# Antibody side-chain swaps against a phage tail assembly chaperone-like domain

The target is a phage tail assembly chaperone-like domain-containing protein from Vibrionaceae, and the sequence used here may be a single domain of it.

Target sequence: MHAMVWDSVRLKRDSLISATDWTQMPDAPLTPEKKAEFTAYRQALRDIPQTYDNPDDIVWPTKPTI

The binder is an antibody Fv with a heavy and a light chain, each numbered sequentially rather than by an antibody scheme.

Starting design: VH: QVQLVQSGAEVKKPGSSVKVSCKASGGTVYDGPVSWVRQAPGQGLEWMGWILADDDKTNYAQKFQGRVIITADESSNTAYMELNSLKSEDTAVYYCAKRVYSLIPSKGYSTLTYREIWGQGTMVTVSS VL: DIVLTQTPLSLPVSLGDQASISCRSSQSLVLSNGETLLHWYLQKPGQSPKLLIYKVSNRASGVPDRFSGSGSGTDFTLKISRVEAEDLGVYFCSQSNEDMRYTFGAGTKLELK

Backbone model:
Amino acid sequence: MHAMVWDSVRLKRDSLISATDWTQMPDAPLTPEKKAEFTAYRQALRDIPQTYDNPDDIVWPTKPTI
Amino acid sequence: QVQLVQSGAEVKKPGSSVKVSCKASGGTVYDGPVSWVRQAPGQGLEWMGWILADDDKTNYAQKFQGRVIITADESSNTAYMELNSLKSEDTAVYYCAKRVYSLIPSKGYSTLTYREIWGQGTMVTVSS
Amino acid sequence: DIVLTQTPLSLPVSLGDQASISCRSSQSLVLSNGETLLHWYLQKPGQSPKLLIYKVSNRASGVPDRFSGSGSGTDFTLKISRVEAEDLGVYFCSQSNEDMRYTFGAGTKLELK
């Protein structure tokens, strides 16, 4: 049973997404290309519960470098 | 509520350095840029640079390149701006600023709460 | 590098007037992705600047709808449909460019006649 582990996964995912909210803002200090990389990173994070059945197998997406 | 509280006023001699602090509460200096802007007495606003602390990345205005160092410390939740080789022309109020927002998903992707929080300013006077 | 020129530098008004402030840039502010990062700030006496309008026409949180921004390319305008006492102060336009560097206009002082 992995219910508590999935709660921890969702907390980590939500934290990582929230920490990058600024990258989606119109005046973020990012090139358009870099902004697109963060959009893809955030989508990979949102997809984690759909991508993995077992939380122990999760390979966390790598945050884009700026 | 996010707040930025800056260190107190300073009086400096030409040729010295100043380091102004900007402590966040109710938020973090590590989730997006912290910008530094100054304003000489009776003058307009002048952007100095920003830091993306989580990425250890800085960008400085050309005018200040080589004289300004912007840093951050996660444990104290504080950003710093150090200006070296001070001149009388550096007499100004120095501000830190940060964007704060809550995204509301789905509504045409508009941000419903999108604010910029500024510190109270730090007066730095450079005189002999 | 990009110069923002605001006109007028001083704008005397009566409460209830419409006010209009111009910001002109030395070159187009349209980025390669079609975005235009032109913003407006209000600084009241003794206070830090406050963001009013971002990306030409979007009001920041808590900004009343009597404030509106418009423009494109090099010419931008901030309008206040009915000036209230709390609107008095100095208005700045600002821009950021492809290099993620910022500049400000010199400011427009909105003051009572």

The site on the target combines helical residues (A19, D21, W22, Q24, F38 and R42) with two loop segments, one running from M25 to L30 and the other from K63 to I66. All structures and outcomes below come from computational prediction, so real binding may differ.

Each mutant is built on the current lead, the best design so far, and compared with it. The first lead is the starting design, which the prediction cannot place on the target with confidence.

## Light L37Q

With light L37Q, in CDR-L1, the antibody is predicted to bind more weakly. Glutamine replaces a branched hydrocarbon with a polar amide, so a loss of nonpolar surface is a possible cause. Neither version has a reliable pose in which to check this, and the swap is dropped.

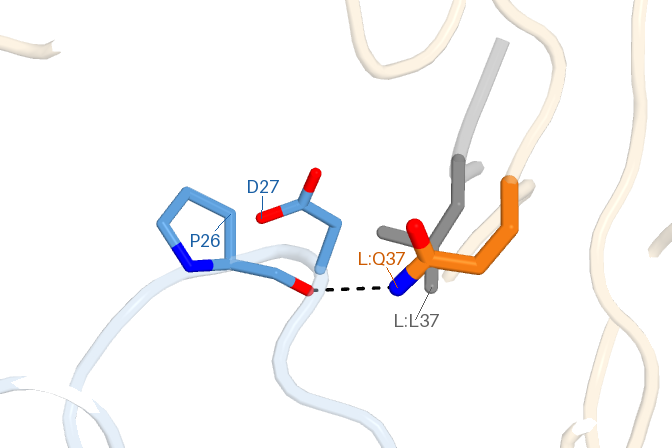
Light L37Q beside target P26 and D27, with the old side chain in gray, the new one in orange and target residues in blue. In every panel, a dashed line is a polar contact in that particular model; the text follows the consensus of the predictions, so the two can differ.

## Heavy R99T / light Y54F

Pairing heavy R99T with light Y54F is predicted to diminish binding. The first swap removes a long, positively charged side chain from CDR-H3, and the second removes a framework hydroxyl. The complex remains uncertain, and either change could be responsible. Neither is kept.

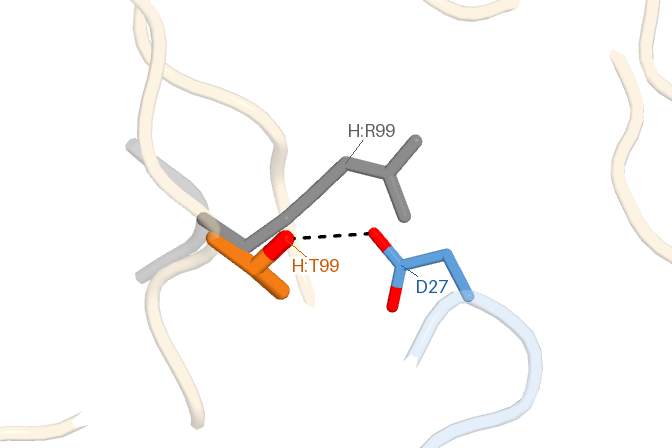
Heavy R99T near target D27.

## Heavy G32V

The heavy G32V mutant is predicted to bind more weakly than the current lead. Glycine permits backbone angles that valine disfavors, so the swap may strain or crowd CDR-H1. No trustworthy contacts are available to support that reading. The glycine stays.

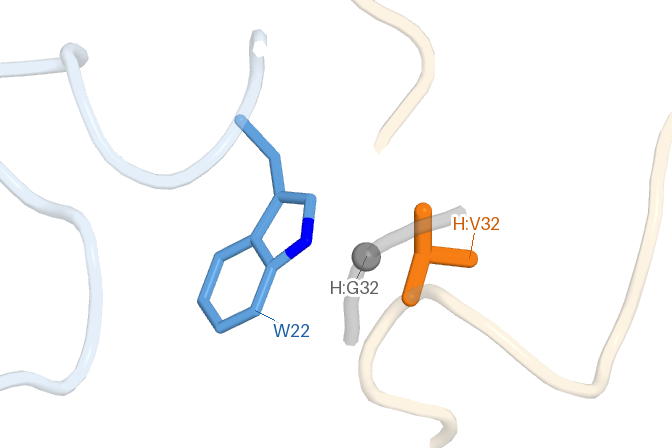
Heavy G32V near target W22.

## Light M100P/Y102E

Light M100P/Y102E, a double swap in CDR-L3, is predicted to diminish binding. Proline restricts the backbone and removes its amide hydrogen, while glutamate puts a negative charge where an aromatic ring was. Both could disturb the loop, but their effects cannot be separated, and the binding mode is unresolved. The pair is discarded.

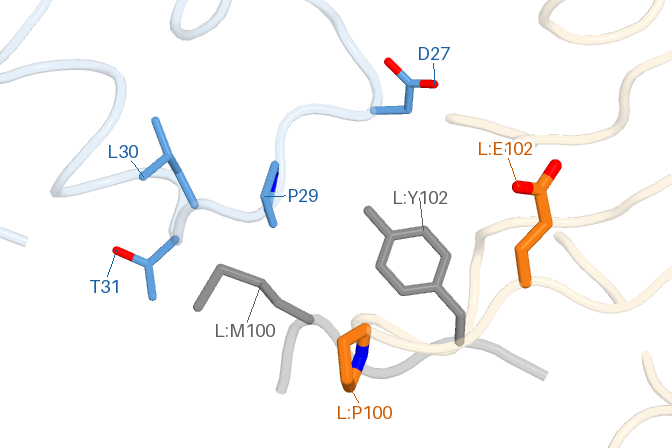
Light M100P/Y102E with target D27, P29, L30 and T31.

## Heavy D54F / light L37H

Combining heavy D54F with light L37H gives a mutant that is predicted to bind more weakly. CDR-H2 trades a small acid for a bulky ring, and light position 37 again receives a more polar residue. The result echoes light L37Q, although the phenylalanine could equally be the cause. There is no dependable pose to decide between them, and both swaps are set aside.

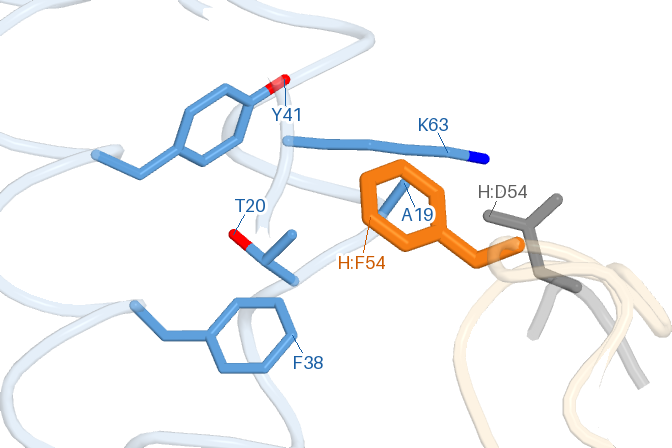
Heavy D54F with target A19, T20, F38, Y41 and K63.

## Heavy D54A

Heavy D54A leaves predicted binding about the same. Trimming this CDR-H2 side chain to a methyl group suggests that its charge contributes little while the antibody lacks a settled position on the target. It does not show that a large ring would be tolerated. The current lead keeps its aspartate.

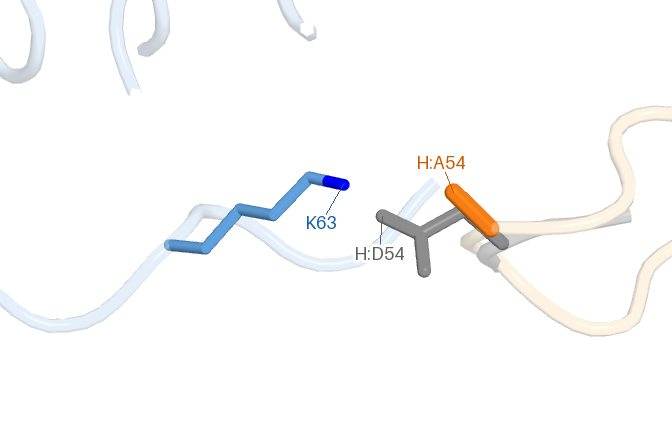
Heavy D54A near target K63.

## Heavy P33L

Heavy P33L, in CDR-H1, is predicted to diminish binding. Leucine is also nonpolar, but it projects farther and lacks the ring that constrains the backbone. As at the neighboring glycine, loop shape may matter, though the prediction is too uncertain to show how. Proline is retained.

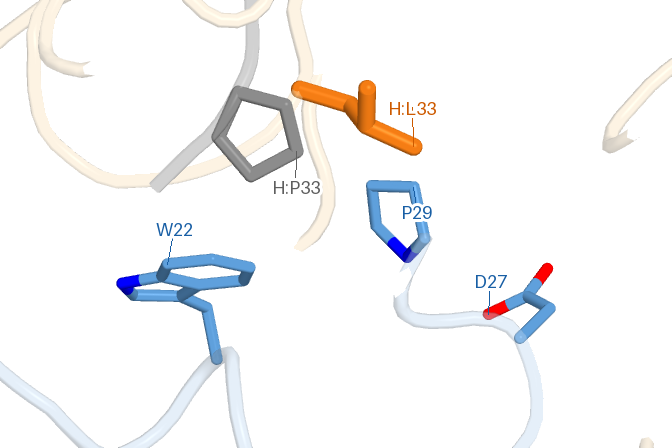
Heavy P33L with target W22, D27 and P29.

## Heavy T111I / light E35L

With heavy T111I and light E35L together, predicted binding is essentially unchanged. These swaps make CDR-H3 and CDR-L1 more hydrophobic, yet no well-defined complex emerges. Both may be neutral, or their effects may cancel. Neither is carried forward.

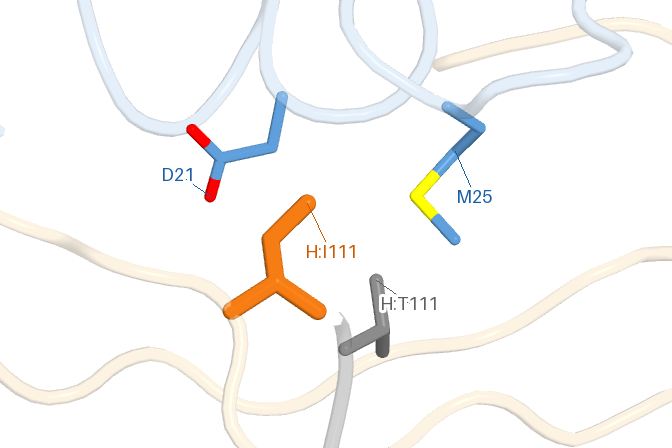
Heavy T111I near target D21 and M25, with the old binder laid onto the new pose.

## Light L37E

The light L37E mutant is predicted to bind more weakly, and the swap is not adopted. Its placement on the target is again unreliable. Glutamine, histidine (in a double mutant) and glutamate have now all fared worse than leucine here. Since glutamine is neutral, losing leucine's shape and nonpolar character is a likelier common cause than charge.

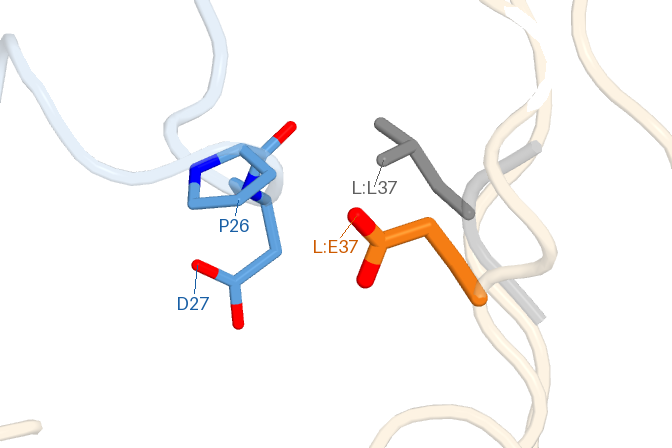
Light L37E beside target P26 and D27.

## Heavy D31K

Heavy D31K makes no clear difference to predicted binding. Reversing a charge would be expected to matter if the residue held an important salt bridge, so this CDR-H1 position probably holds none. The pose is still undetermined, and aspartate remains.

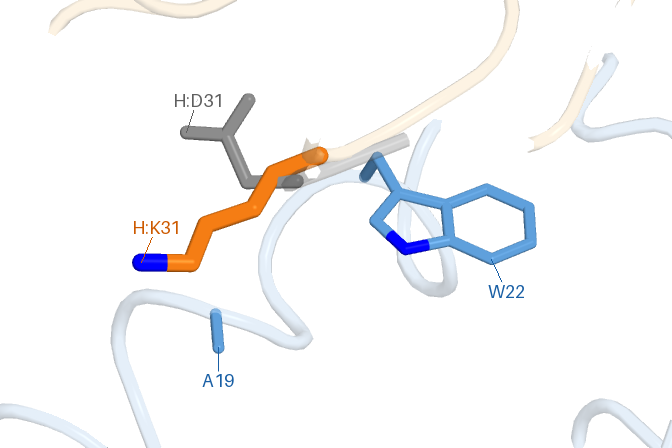
Heavy D31K near target A19 and W22.

## Heavy L52K

Heavy L52K is predicted to diminish binding. It places a charged amine at a nonpolar position in CDR-H2, which would be costly if the side chain had to be buried. Without a credible pose, this is only an inference from chemistry. The starting design remains the current lead.

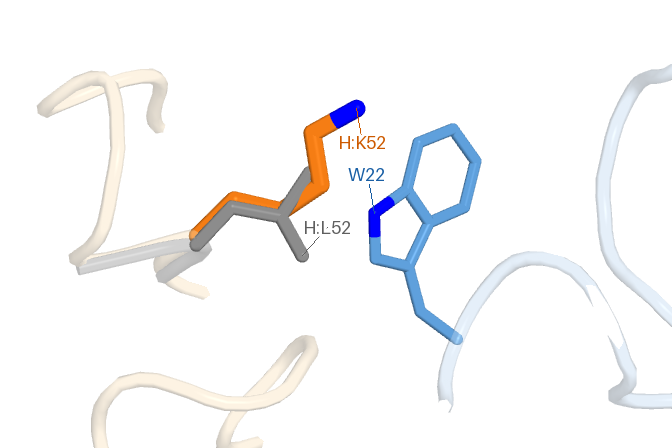
Heavy L52K near target W22, with the old binder laid onto the new pose.

## Heavy L103W / light E35D

Heavy L103W together with light E35D is predicted to boost binding, and this mutant becomes the current lead. Where its parent has no contacts that can be trusted, heavy W103 in CDR-H3 now lies against target I17, S18 and D21. Light D35, a shorter acid than the glutamate it replaces, only grazes target P26.

The broad indole ring could cover more of the target's helical surface than leucine does. However, neither swap is tested alone, so the gain belongs to the pair.

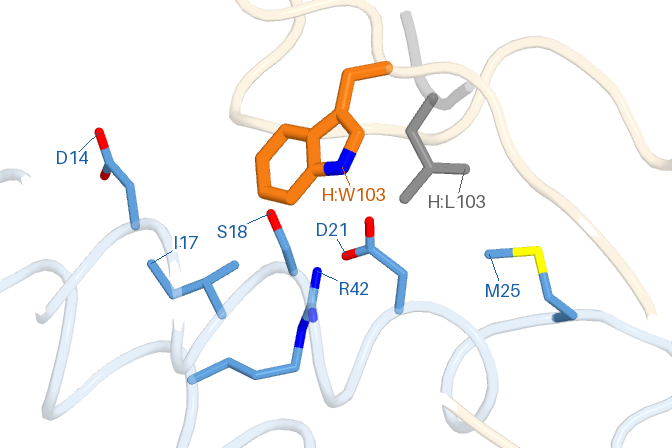
Heavy L103W with target D14, I17, S18, D21, M25 and R42.

## Heavy S102F

The heavy S102F mutant is predicted to bind far more tightly and takes over as the current lead. Neither the serine nor the phenylalanine makes a persistent contact with the target, so direct contacts at this position do not explain the result.

The new interactions appear elsewhere. Heavy L112 settles against target D21, light H39 against target D27, and light E98 against target T31. One interpretation is that the ring, next to heavy W103, helps organize the long CDR-H3 loop and so changes how both chains meet the target.

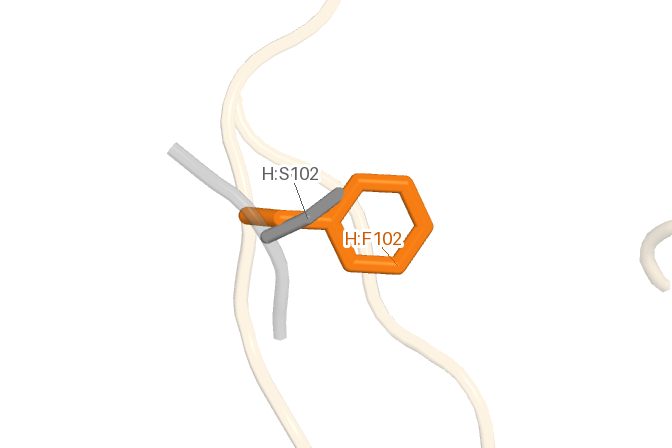
Heavy S102F, with no target residue close enough to be drawn.

## Heavy D55Y

Heavy D55Y, in CDR-H2, is predicted to boost binding and is carried forward. The aspartate forms a salt bridge with target K63 and rests against I66. Tyrosine gives up that bridge, but packs against target W22, T65 and I66 and hydrogen-bonds to the backbone of P64. A large ring with a polar tip seems well suited to this mix of nonpolar side chains and accessible backbone.

The pose also shifts. Heavy D31 gains contact with target A19, heavy W50 with target P29, and light D35 makes firmer contact with target P26. Meanwhile heavy L52 leaves target I66, heavy K57 loses its hydrogen bond to the I66 backbone, and heavy Y114 loses its hydrogen bond to target D27. The gain probably reflects this whole rearrangement as well as the tyrosine's own contacts.

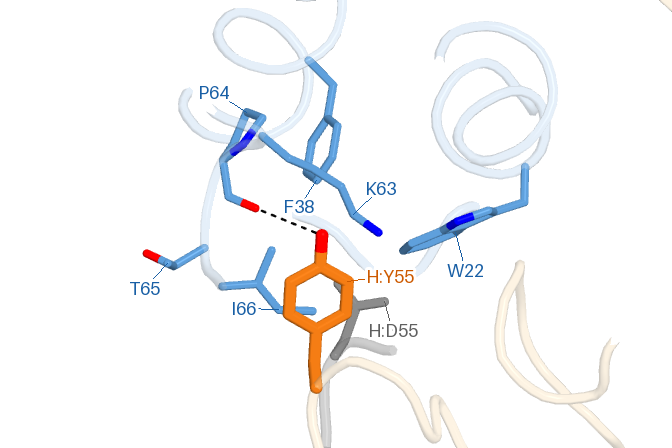
Heavy D55Y with target W22, F38, K63, P64, T65 and I66, with the old binder laid onto the new pose.

## Light E98K

With light E98K, in CDR-L3, the antibody is predicted to bind more tightly, and the swap is kept. In the parent, the glutamate only brushes target P26, D27, A28 and P29. The lysine has no lasting target contact, but light L31 now packs against target P26 and light D99 against target P29.

Removing a negative charge near target D27 may relieve repulsion and let the light chain seat better on this loop. No salt bridge from the lysine is seen, and it is unknown whether a neutral residue would do as well.

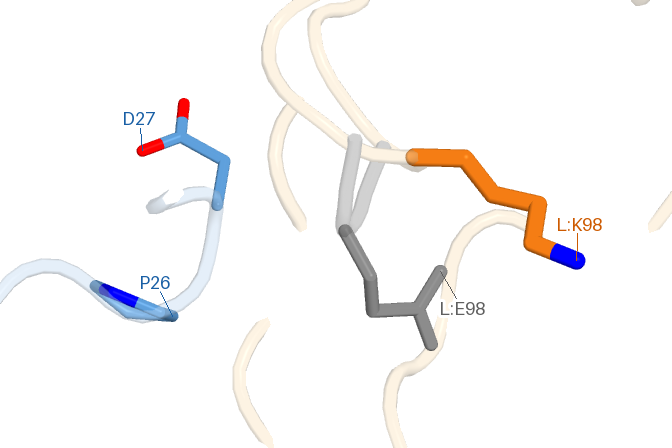
Light E98K beside target P26 and D27.

## The resulting design

The best design carries heavy D55Y/S102F/L103W and light E35D/E98K. It is predicted to bind far more tightly than the starting design, and its interface is modelled with confidence.

Final design: VH: QVQLVQSGAEVKKPGSSVKVSCKASGGTVYDGPVSWVRQAPGQGLEWMGWILADYDKTNYAQKFQGRVIITADESSNTAYMELNSLKSEDTAVYYCAKRVYFWIPSKGYSTLTYREIWGQGTMVTVSS VL: DIVLTQTPLSLPVSLGDQASISCRSSQSLVLSNGDTLLHWYLQKPGQSPKLLIYKVSNRASGVPDRFSGSGSGTDFTLKISRVEAEDLGVYFCSQSNKDMRYTFGAGTKLELK

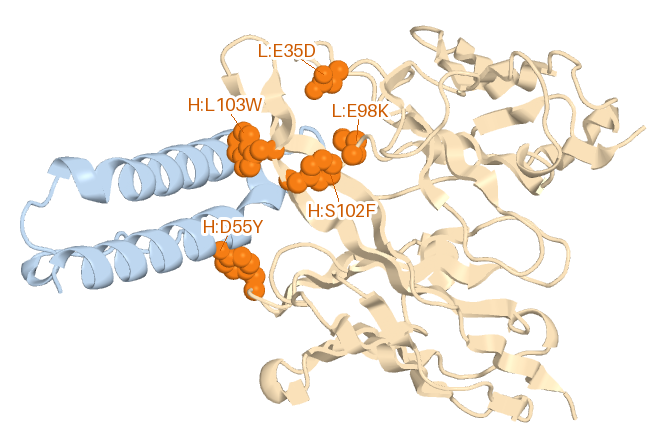
The whole final complex, with the target in pale blue, the binder in pale orange and side chains that differ from the start as orange spheres.

## What the predictions favor against this target

The predictions favor aromatic and nonpolar side chains around target W22 and M25. Heavy P33, L52, Y55 and Y101 surround W22, while heavy Y101, L112 and Y114 cover M25, with L112 also reaching target D21 and Q24. In hindsight, the weaker predicted binding of heavy P33L and L52K suggests that the W22 patch is sensitive to shape and charge. At the target's C-terminal end, tyrosine is preferred to aspartate at heavy 55, while heavy D54 supplies a salt bridge to target K63. The value of that bridge is uncertain, since heavy D54A is tested only before a pose is established.

On the target's central loop, the predictions favor a positive charge and hydrogen-bond partners for D27, with close packing on the prolines around it. Heavy R99 forms a salt bridge with D27, light S96 hydrogen-bonds to it, and light M100 bonds to it backbone to backbone. Light L31, D35 and L37 meet target P26, and heavy W50 and light D99 meet target P29. Polar replacements for light L37 and an acid at light 98 are best avoided. Removing heavy R99 or placing proline at light 100 also looks risky, although each is tested only alongside another swap.

Finally, the predictions favor keeping glycine at heavy 32 and the aromatic pair at heavy 102 and 103. Neither ring is among the final interface contacts, yet heavy S102F brings the largest predicted gain, which suggests that the residues supporting a loop deserve as much attention as those touching the target.